Client: The target is a STAS domain-containing protein from an unclassified Candidatus Eisenbacteria bacterium: MSSTFAPQPRVALVMNLDLSHGRHGATARIELHERDQGRVALVQLGGWLDAVALGRLEDTLRDLELRGVSQLLLDCAAVRHIDYRLVPALVAALDRFEVRAGGCVVCGLSNYLRDLFRLAGCESSMRCWPSAAELLEPPAAPEPGRERAS

The starting design is a 64-residue minibinder: GTLTKEELRKILLEEPGVSKDWVDFVMNVLKRIQEKSDLEVEFEVIREDGKIKDINIYVRPPKQ

Predicted structure:
């Protein structure tokens, strides 16, 4: 018996990709994981997401889908700015991945980025995604006492 | 000189633990950048303890 039985993600490859160039260039750090239940990609975005960067991100997500990645974790903690007019296209690309490949989770959206999503009319998409503030707050006690009283 | 795409593919195919699917993924990312832009692409392989740690892909503005 090897070590204790615990699922251990195995990083198969790490790729650091420029999504655009220049002073405000966007980047993606892509970690590819092999797990018992399938392939998972962690994509850590940074910088300013403009139209060029979004197009490259969309292409990369399609390639991941084609290589059998079934779960995507998109970490936006290092994103400084997104042109709000591009937010619906970003959401559409993530929705396509979720429908076609299996699952997509977004995390690390700052309050600033959440405001840009609201400005773009994409607030409902954020309700399924954890915020950075939610990751830092302890769970609140449930205040409707229905579970306790019913 | 500099590392070519063919040399990168060979390095990746020889790396233990990197499947052909992931090699193909990397090569396709490079192909798409070159098909869609005049940008210069540079890449390097970073090793730690003899194994590939990171593959870095940089884009540069085209030469004037």
């Amino acid at each position: 018996m090897s070590s204790t039985f615990a699922p251990q993600p195995r990083v198969a490859l790490v790729m650091n990709l420029d999504l655009s160039h220049g002073r405000h260039g966007a980047t993606a750090r892509i970690e590819l994981h092999e797990r018992d239940q399938g392939r998972v990609a962690l994509v850590q975005l940074g910088g300013w997401l403009d139209a060029v960067a979004l197009g490259r991100l969309e292409d990369t997500l399609r390639d991941l889908e084609l290589r059998g990645v079934s779960q995507l974790l998109l970490d936006c903690a290092a994103v400084r700015h997104i042109d709000y007019r591009l937010v619906p296209a970003l959401v559409a690309a993530l929705d396509r991945f979720e429908v076609r490949a299996g699952g997509c989770v977004v995390c690390g959206l700052s309050n600033y980025l959440r405001d840009l999503f609201r400005l773009a009319g994409c607030e409902s998409s954020m309700r399924c995604w954890p915020s950075a503030a939610e990751l830092l707050e302890p769970p609140a006690a449930p205040e409707p006492g229905r579970e306790r009283a019913s | 000189g500099t590392l070519t795409k063919e040399e990168l593919r060979k390095i990746l195919l020889e790396e233990p633990g990197v499947s052909k699917d992931w090699v193909d993924f990397v090569m396709n990312v490079l192909k798409r950048i070159q098909e869609k832009s005049d940008l210069e692409v540079e890449f390097e392989v970073i090793r730690e303890d003899g194994k590939i740690k990171d593959i870095n892909i940089y884009v540069r503005p085209p030469k004037q």

How does it sit on the target?

Consultant: Every structure and binding change here is a computed prediction, not a measurement. The binder's second strand pairs with a target strand, its Ile55 and Ile57 making backbone hydrogen bonds to target Val14, Asn16 and Asp18. Its second helix lays Trp22, Phe25, Val26 and Val29 across a surface that includes target Met15, Leu17, Leu32 and Leu64. Around these, binder Asp21, Arg32 and Lys36 form salt bridges with target Arg39, Asp63 and Asp59, respectively.

Client: Take that as the incumbent, the best design so far. Tell me what the binder substitution Asp24Glu does to affinity for the target.

Consultant: It is predicted to leave it about unchanged. This helix position only grazes target Arg67, whether it holds aspartate or the longer glutamate. The charge is the same and no real contact is added, so the incumbent stays.

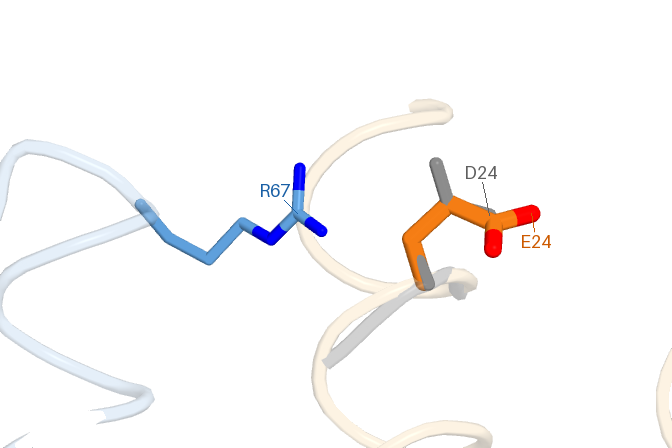
Asp24Glu beside target Arg67, with the old side chain gray, the new one orange and target residues blue. These views use one predicted model apiece and draw its polar contacts as dashes; the text goes by what most predictions agree on, which may be fewer bonds.

Client: Does Asp54Tyr make this a weaker binder of the target?

Consultant: Yes, far weaker in the prediction. Asp54, on the pairing strand, rests against target Val14 and hydrogen-bonds to target Asn16. Tyrosine keeps the Val14 contact but loses that bond, and farther along, binder Val59 loses its backbone bond to target Asp18. The bulky ring may disturb how the strands line up.

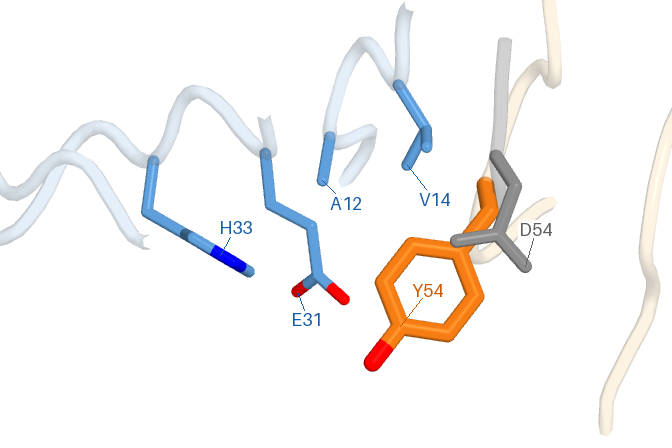
Asp54Tyr with target Ala12, Val14, Glu31 and His33, the old binder overlaid on the new pose.

Client: How does Arg32His change affinity for the target?

Consultant: The prediction is that it probably stays the same. From the helix, Arg32 lies against target Asp59 and Asp63 and forms a salt bridge with the latter. Histidine keeps only the Asp59 contact, which suggests that this salt bridge contributes little. The substitution is not carried forward.

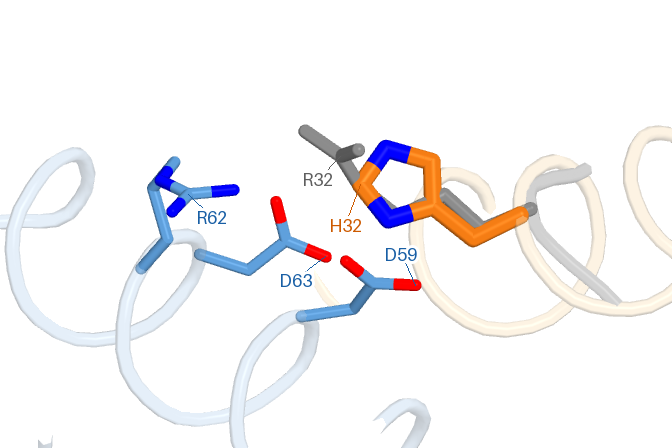
Arg32His with target Asp59, Arg62 and Asp63.

Client: Is the Asn56Leu variant going to bind the target worse?

Consultant: Yes, it is expected to bind much worse. Asn56, on the pairing strand, hydrogen-bonds to target Asn16. Leucine's side chain cannot do that and leans on target Val14 instead, while binder Val59 loses touch with target His21. A greasy contact seems a poor replacement for the polar one.

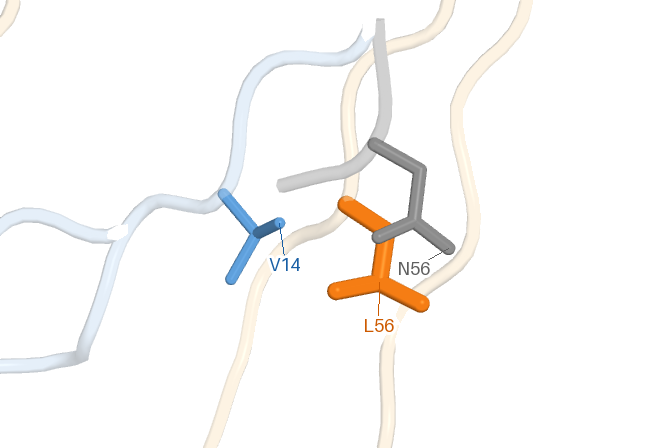
Asn56Leu with target Val14, the old binder overlaid on the new pose.

Client: Would the binder bind better or worse after Ile55Trp?

Consultant: Far worse, as modelled. Ile55 sits against target Leu13 while its backbone pairs with target Val14 and Asn16. With tryptophan, the binder cannot be placed reliably, so the new contacts are unknown. The large indole may not fit where the strands must come together.

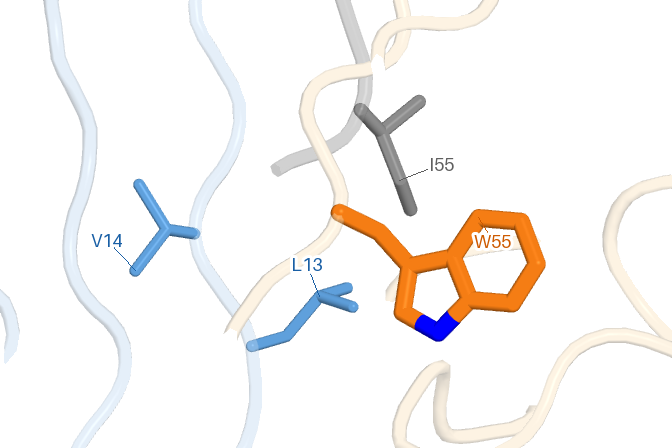
Ile55Trp with target Leu13 and Val14, the variant overlaid on the earlier pose.

Client: Is this binder improved by Ile57Met?

Consultant: It appears not; predicted binding worsens sharply. Methionine keeps this strand position's contacts with target Met15 and Leu17 and its backbone bonds to target Asn16 and Asp18, so its own contacts don't explain the drop. Elsewhere, binder Val18 gains target Leu13, but binder Val29 and Val59 lose target Leu17 and His21, respectively. Perhaps branched isoleucine supports the surrounding packing better than a flexible chain.

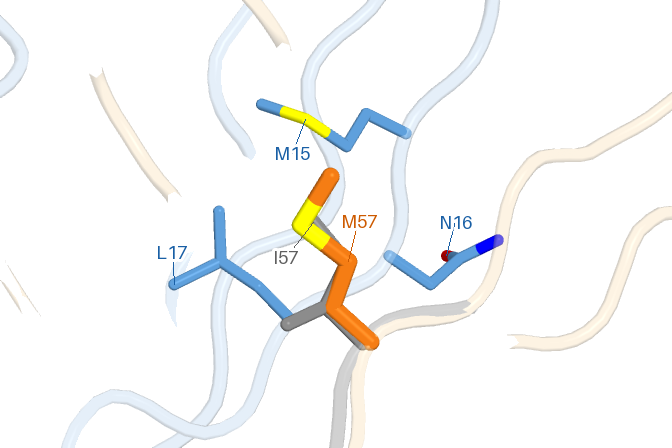
Ile57Met with target Met15, Asn16 and Leu17.

Client: Tell me what Ile57Thr does to affinity.

Consultant: It lowers computed affinity greatly. Threonine still touches target Leu17 and bonds to the backbone of target Asn16, but gives up target Met15 and the pairing with Asp18. Binder Leu30 picks up Met15 as binder Phe25 loses it, and binder Val59 leaves target His21. Branching alone seems insufficient when the side chain is smaller and polar.

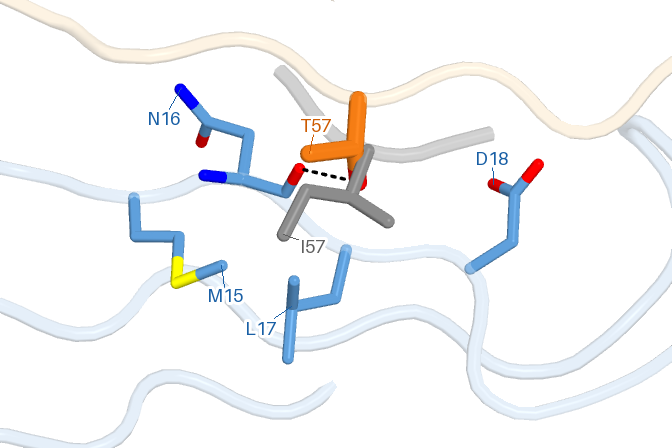
Ile57Thr with target Met15, Asn16, Leu17 and Asp18.

Client: Does Arg32Tyr make this a weaker binder?

Consultant: Yes, it is predicted to be much weaker. Arginine lies along target Asp59 and Asp63, whereas the tyrosine variant has no trustworthy placement. Since histidine is tolerated without the salt bridge, lost charge is unlikely to be the whole cause. The larger ring may suit this acidic patch poorly.

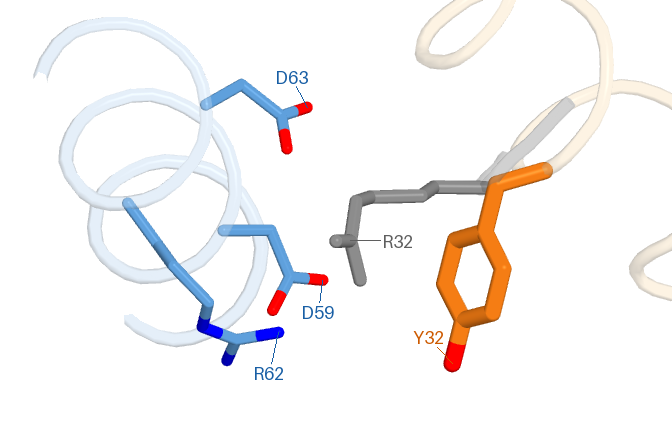
Arg32Tyr with target Asp59, Arg62 and Asp63, the variant overlaid on the earlier pose.

Client: How does Asp21Trp change affinity for the target?

Consultant: It lowers it steeply, going by the prediction. The helix loses its salt bridge to target Arg39. The new tryptophan lies against target Leu32, Arg39 and Val69 and hydrogen-bonds to target Glu34, but binder Trp22 loses its own hold on those last three. The added ring apparently competes with its neighbour for one site.

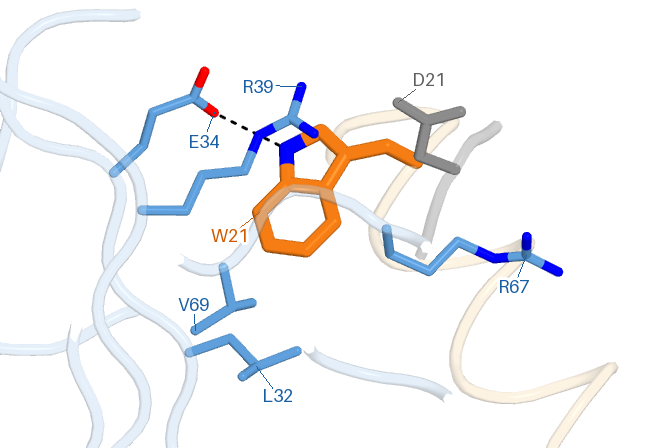
Asp21Trp with target Leu32, Glu34, Arg39, Arg67 and Val69.

Client: Is the Arg60Met variant going to bind worse?

Consultant: No, about equally, as computed. Arg60, late in the pairing strand, just brushes target Asp18, and methionine just brushes target His21. Neither seems to contribute much, and the starting design remains the incumbent.

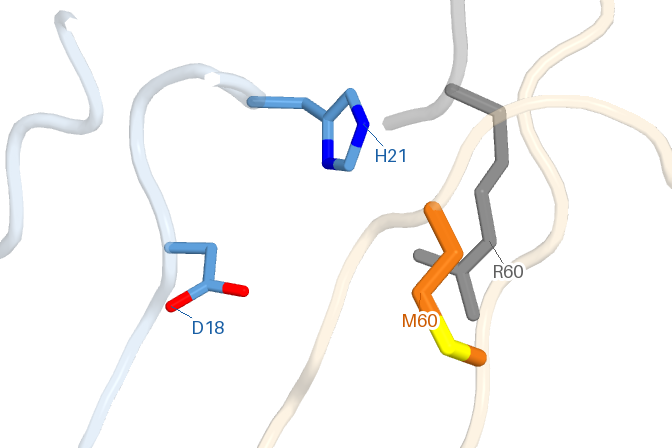
Arg60Met with target Asp18 and His21.

Client: Would binding be better or worse after Ile57Lys?

Consultant: It is expected to be far worse. No dependable arrangement emerges to compare with isoleucine's packing against target Met15 and Leu17. Burying a charge beside those nonpolar side chains would probably be costly. Together with methionine and threonine, this suggests the site needs both isoleucine's shape and its hydrophobicity.

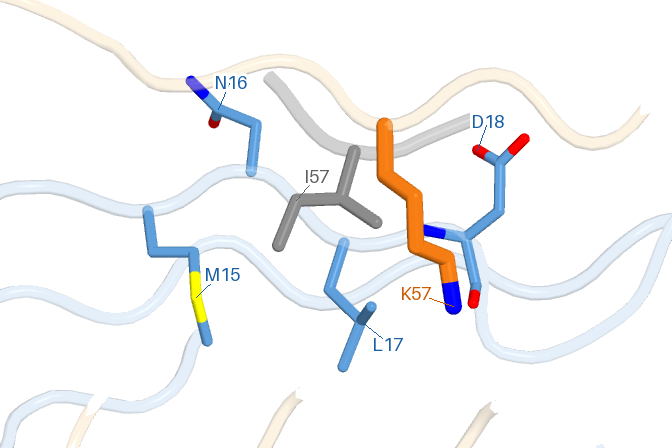
Ile57Lys with target Met15, Asn16, Leu17 and Asp18, the variant overlaid on the earlier pose.

Client: Is the binder improved by Leu39Trp?

Consultant: It appears not; modelled binding worsens. Leu39, in a binder loop, rests on target His21. Tryptophan also reaches target Ser20, and binder Lys36 gains packing against target Asp59. Binder Val59 trades its packing on His21 for a backbone hydrogen bond. These contacts don't readily explain the decline, though the ring may crowd the target's loop.

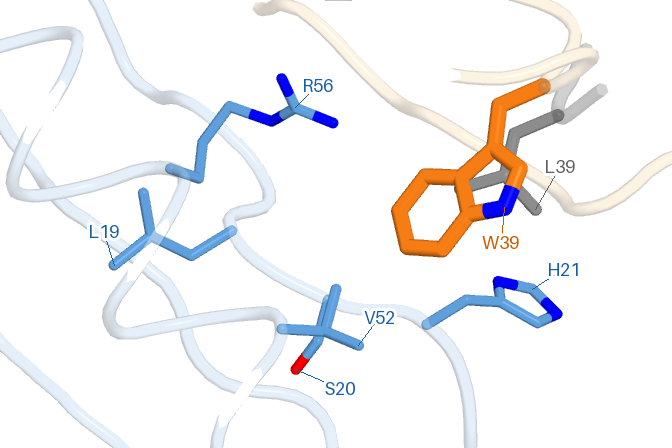
Leu39Trp with target Leu19, Ser20, His21, Val52 and Arg56.

Client: Tell me what Ile33Leu does to affinity for the target.

Consultant: It raises predicted affinity, and this variant becomes the incumbent. Both side chains reach from the helix to target Arg56, and binder Arg32 no longer lies against target Asp63. No new contact accounts for the gain. Leucine generally suits a helix better than isoleucine, which branches next to the backbone, and that may help.

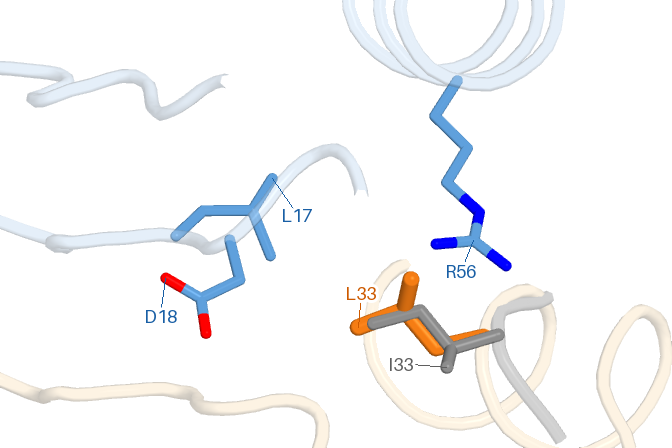
Ile33Leu with target Leu17, Asp18 and Arg56, the old binder overlaid on the new pose.

Client: With Leu33 in place, does Asn56Leu make this a weaker binder?

Consultant: Yes, again far weaker by prediction. The hydrogen bond to target Asn16 gives way to contact with target Val14, and this time the binder shifts on the target. The same loss in both backgrounds strengthens the case for a polar partner opposite Asn16.

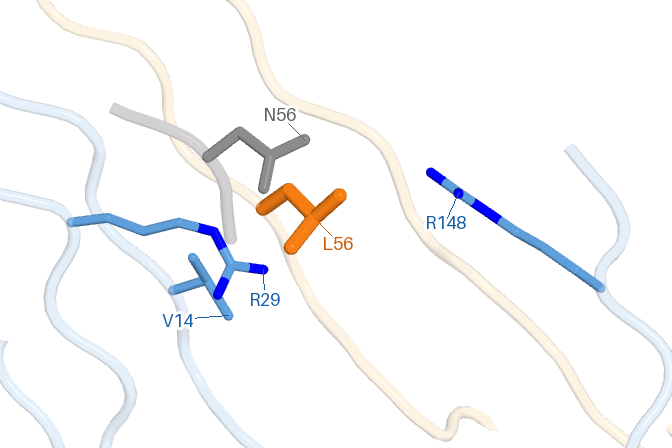
Asn56Leu with target Val14, Arg29 and Arg148, the old binder overlaid on the new pose.

Client: How does Phe25Trp change affinity?

Consultant: It is expected to lower it drastically. Phe25 projects from the helix into a pocket lined by target Met15, Leu32, Thr60, Asp63, Leu64 and Arg67. The variant's position on the target is uncertain, so I can only infer that a pocket fitting phenylalanine has too little room for tryptophan.

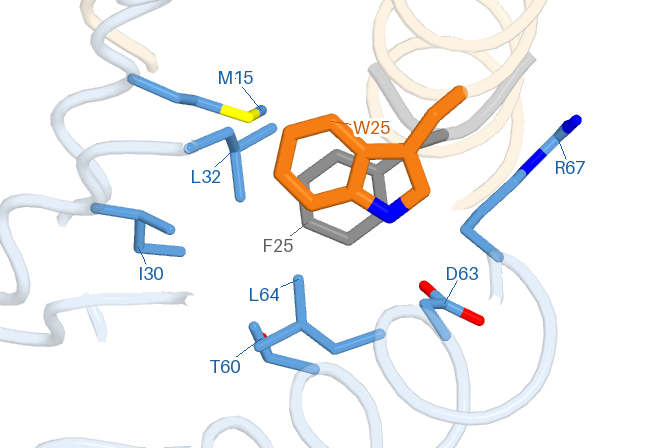
Phe25Trp with target Met15, Ile30, Leu32, Thr60, Asp63, Leu64 and Arg67.

Client: Is the Asn28Pro variant going to bind the target worse?

Consultant: Yes, much worse, as modelled. In the incumbent, Asn28 only skims target Asp63 and Arg67, and the proline variant yields no reliable complex. Proline lacks the backbone amide hydrogen that a helix relies on, so it probably distorts the helix carrying binder Trp22 and Phe25.

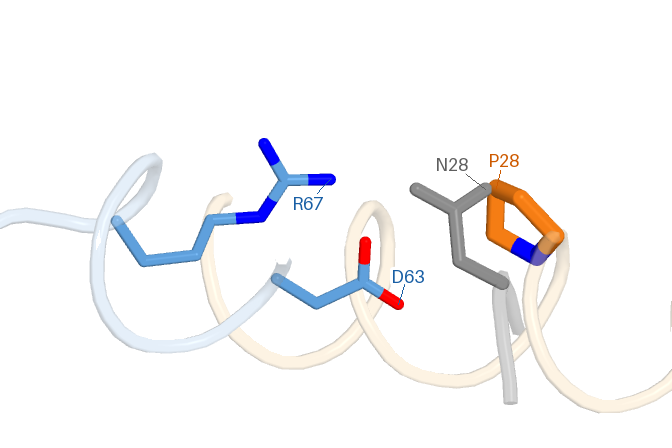
Asn28Pro with target Asp63 and Arg67, the variant overlaid on the earlier pose.

Client: Would the binder bind better or worse after Val59Leu?

Consultant: Better, the prediction says, so the substitution is kept. In the incumbent, this strand residue touches target Asp18 and His21, with a backbone bond to Asp18. Leucine keeps that bond, adds one to His21, and lies against Asp18 and target Ser20, while binder Pro61 takes up the packing on His21. Binder Val29 and Ile57 lose target Leu17 and Met15, respectively, but a closer fit to the target's loop seems to outweigh that.

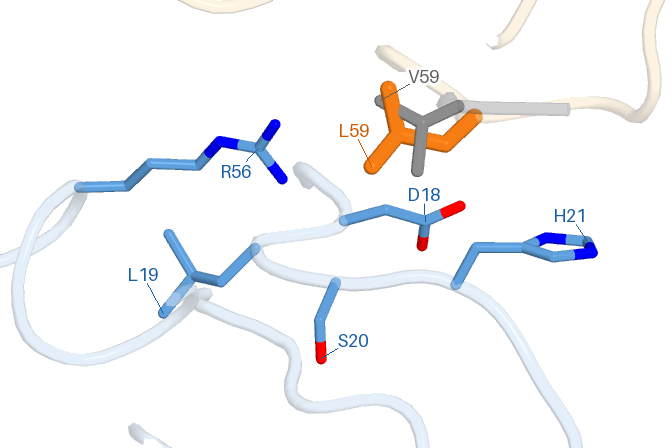
Val59Leu with target Asp18, Leu19, Ser20, His21 and Arg56.

Client: Which design comes out best overall?

Consultant: The one carrying Ile33Leu and Val59Leu. It is predicted to bind far better than the start, with a confidently modelled interface: GTLTKEELRKILLEEPGVSKDWVDFVMNVLKRLQEKSDLEVEFEVIREDGKIKDINIYLRPPKQ

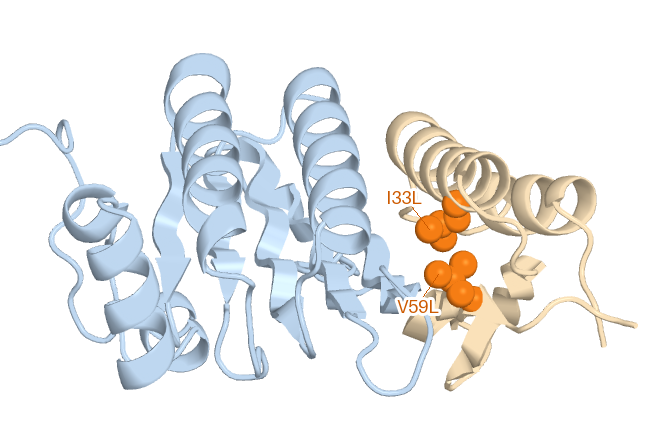
The final complex, target pale blue and binder pale orange, with the Ile33Leu and Val59Leu side chains as orange spheres.

Client: So what does this target want from a binder?

Consultant: The predictions favor a strand paired along target Val14 to Asp18, with isoleucine at binder positions 55 and 57 to meet target Leu13 and Leu17. Binder Asp54 and Asn56 supply small polar partners for target Asn16, and binder Leu59 extends the hydrogen bonding to target His21.

On the binder's helix, they favor Phe25 in the pocket by target Met15 and Leu64, Trp22 bonded to target Glu34, Asp21 opposite target Arg39, and Leu33 against target Arg56. There is some latitude at the edges, where binder Glu24, His32 and Met60 each make little difference.

They argue against bigger aromatic side chains at binder positions 21, 25, 32, 39, 54 and 55, against leucine at 56, against flexible, polar or charged replacements at 57, and against proline within the helix. The predicted gains come from modest changes in aliphatic shape beside a preserved core.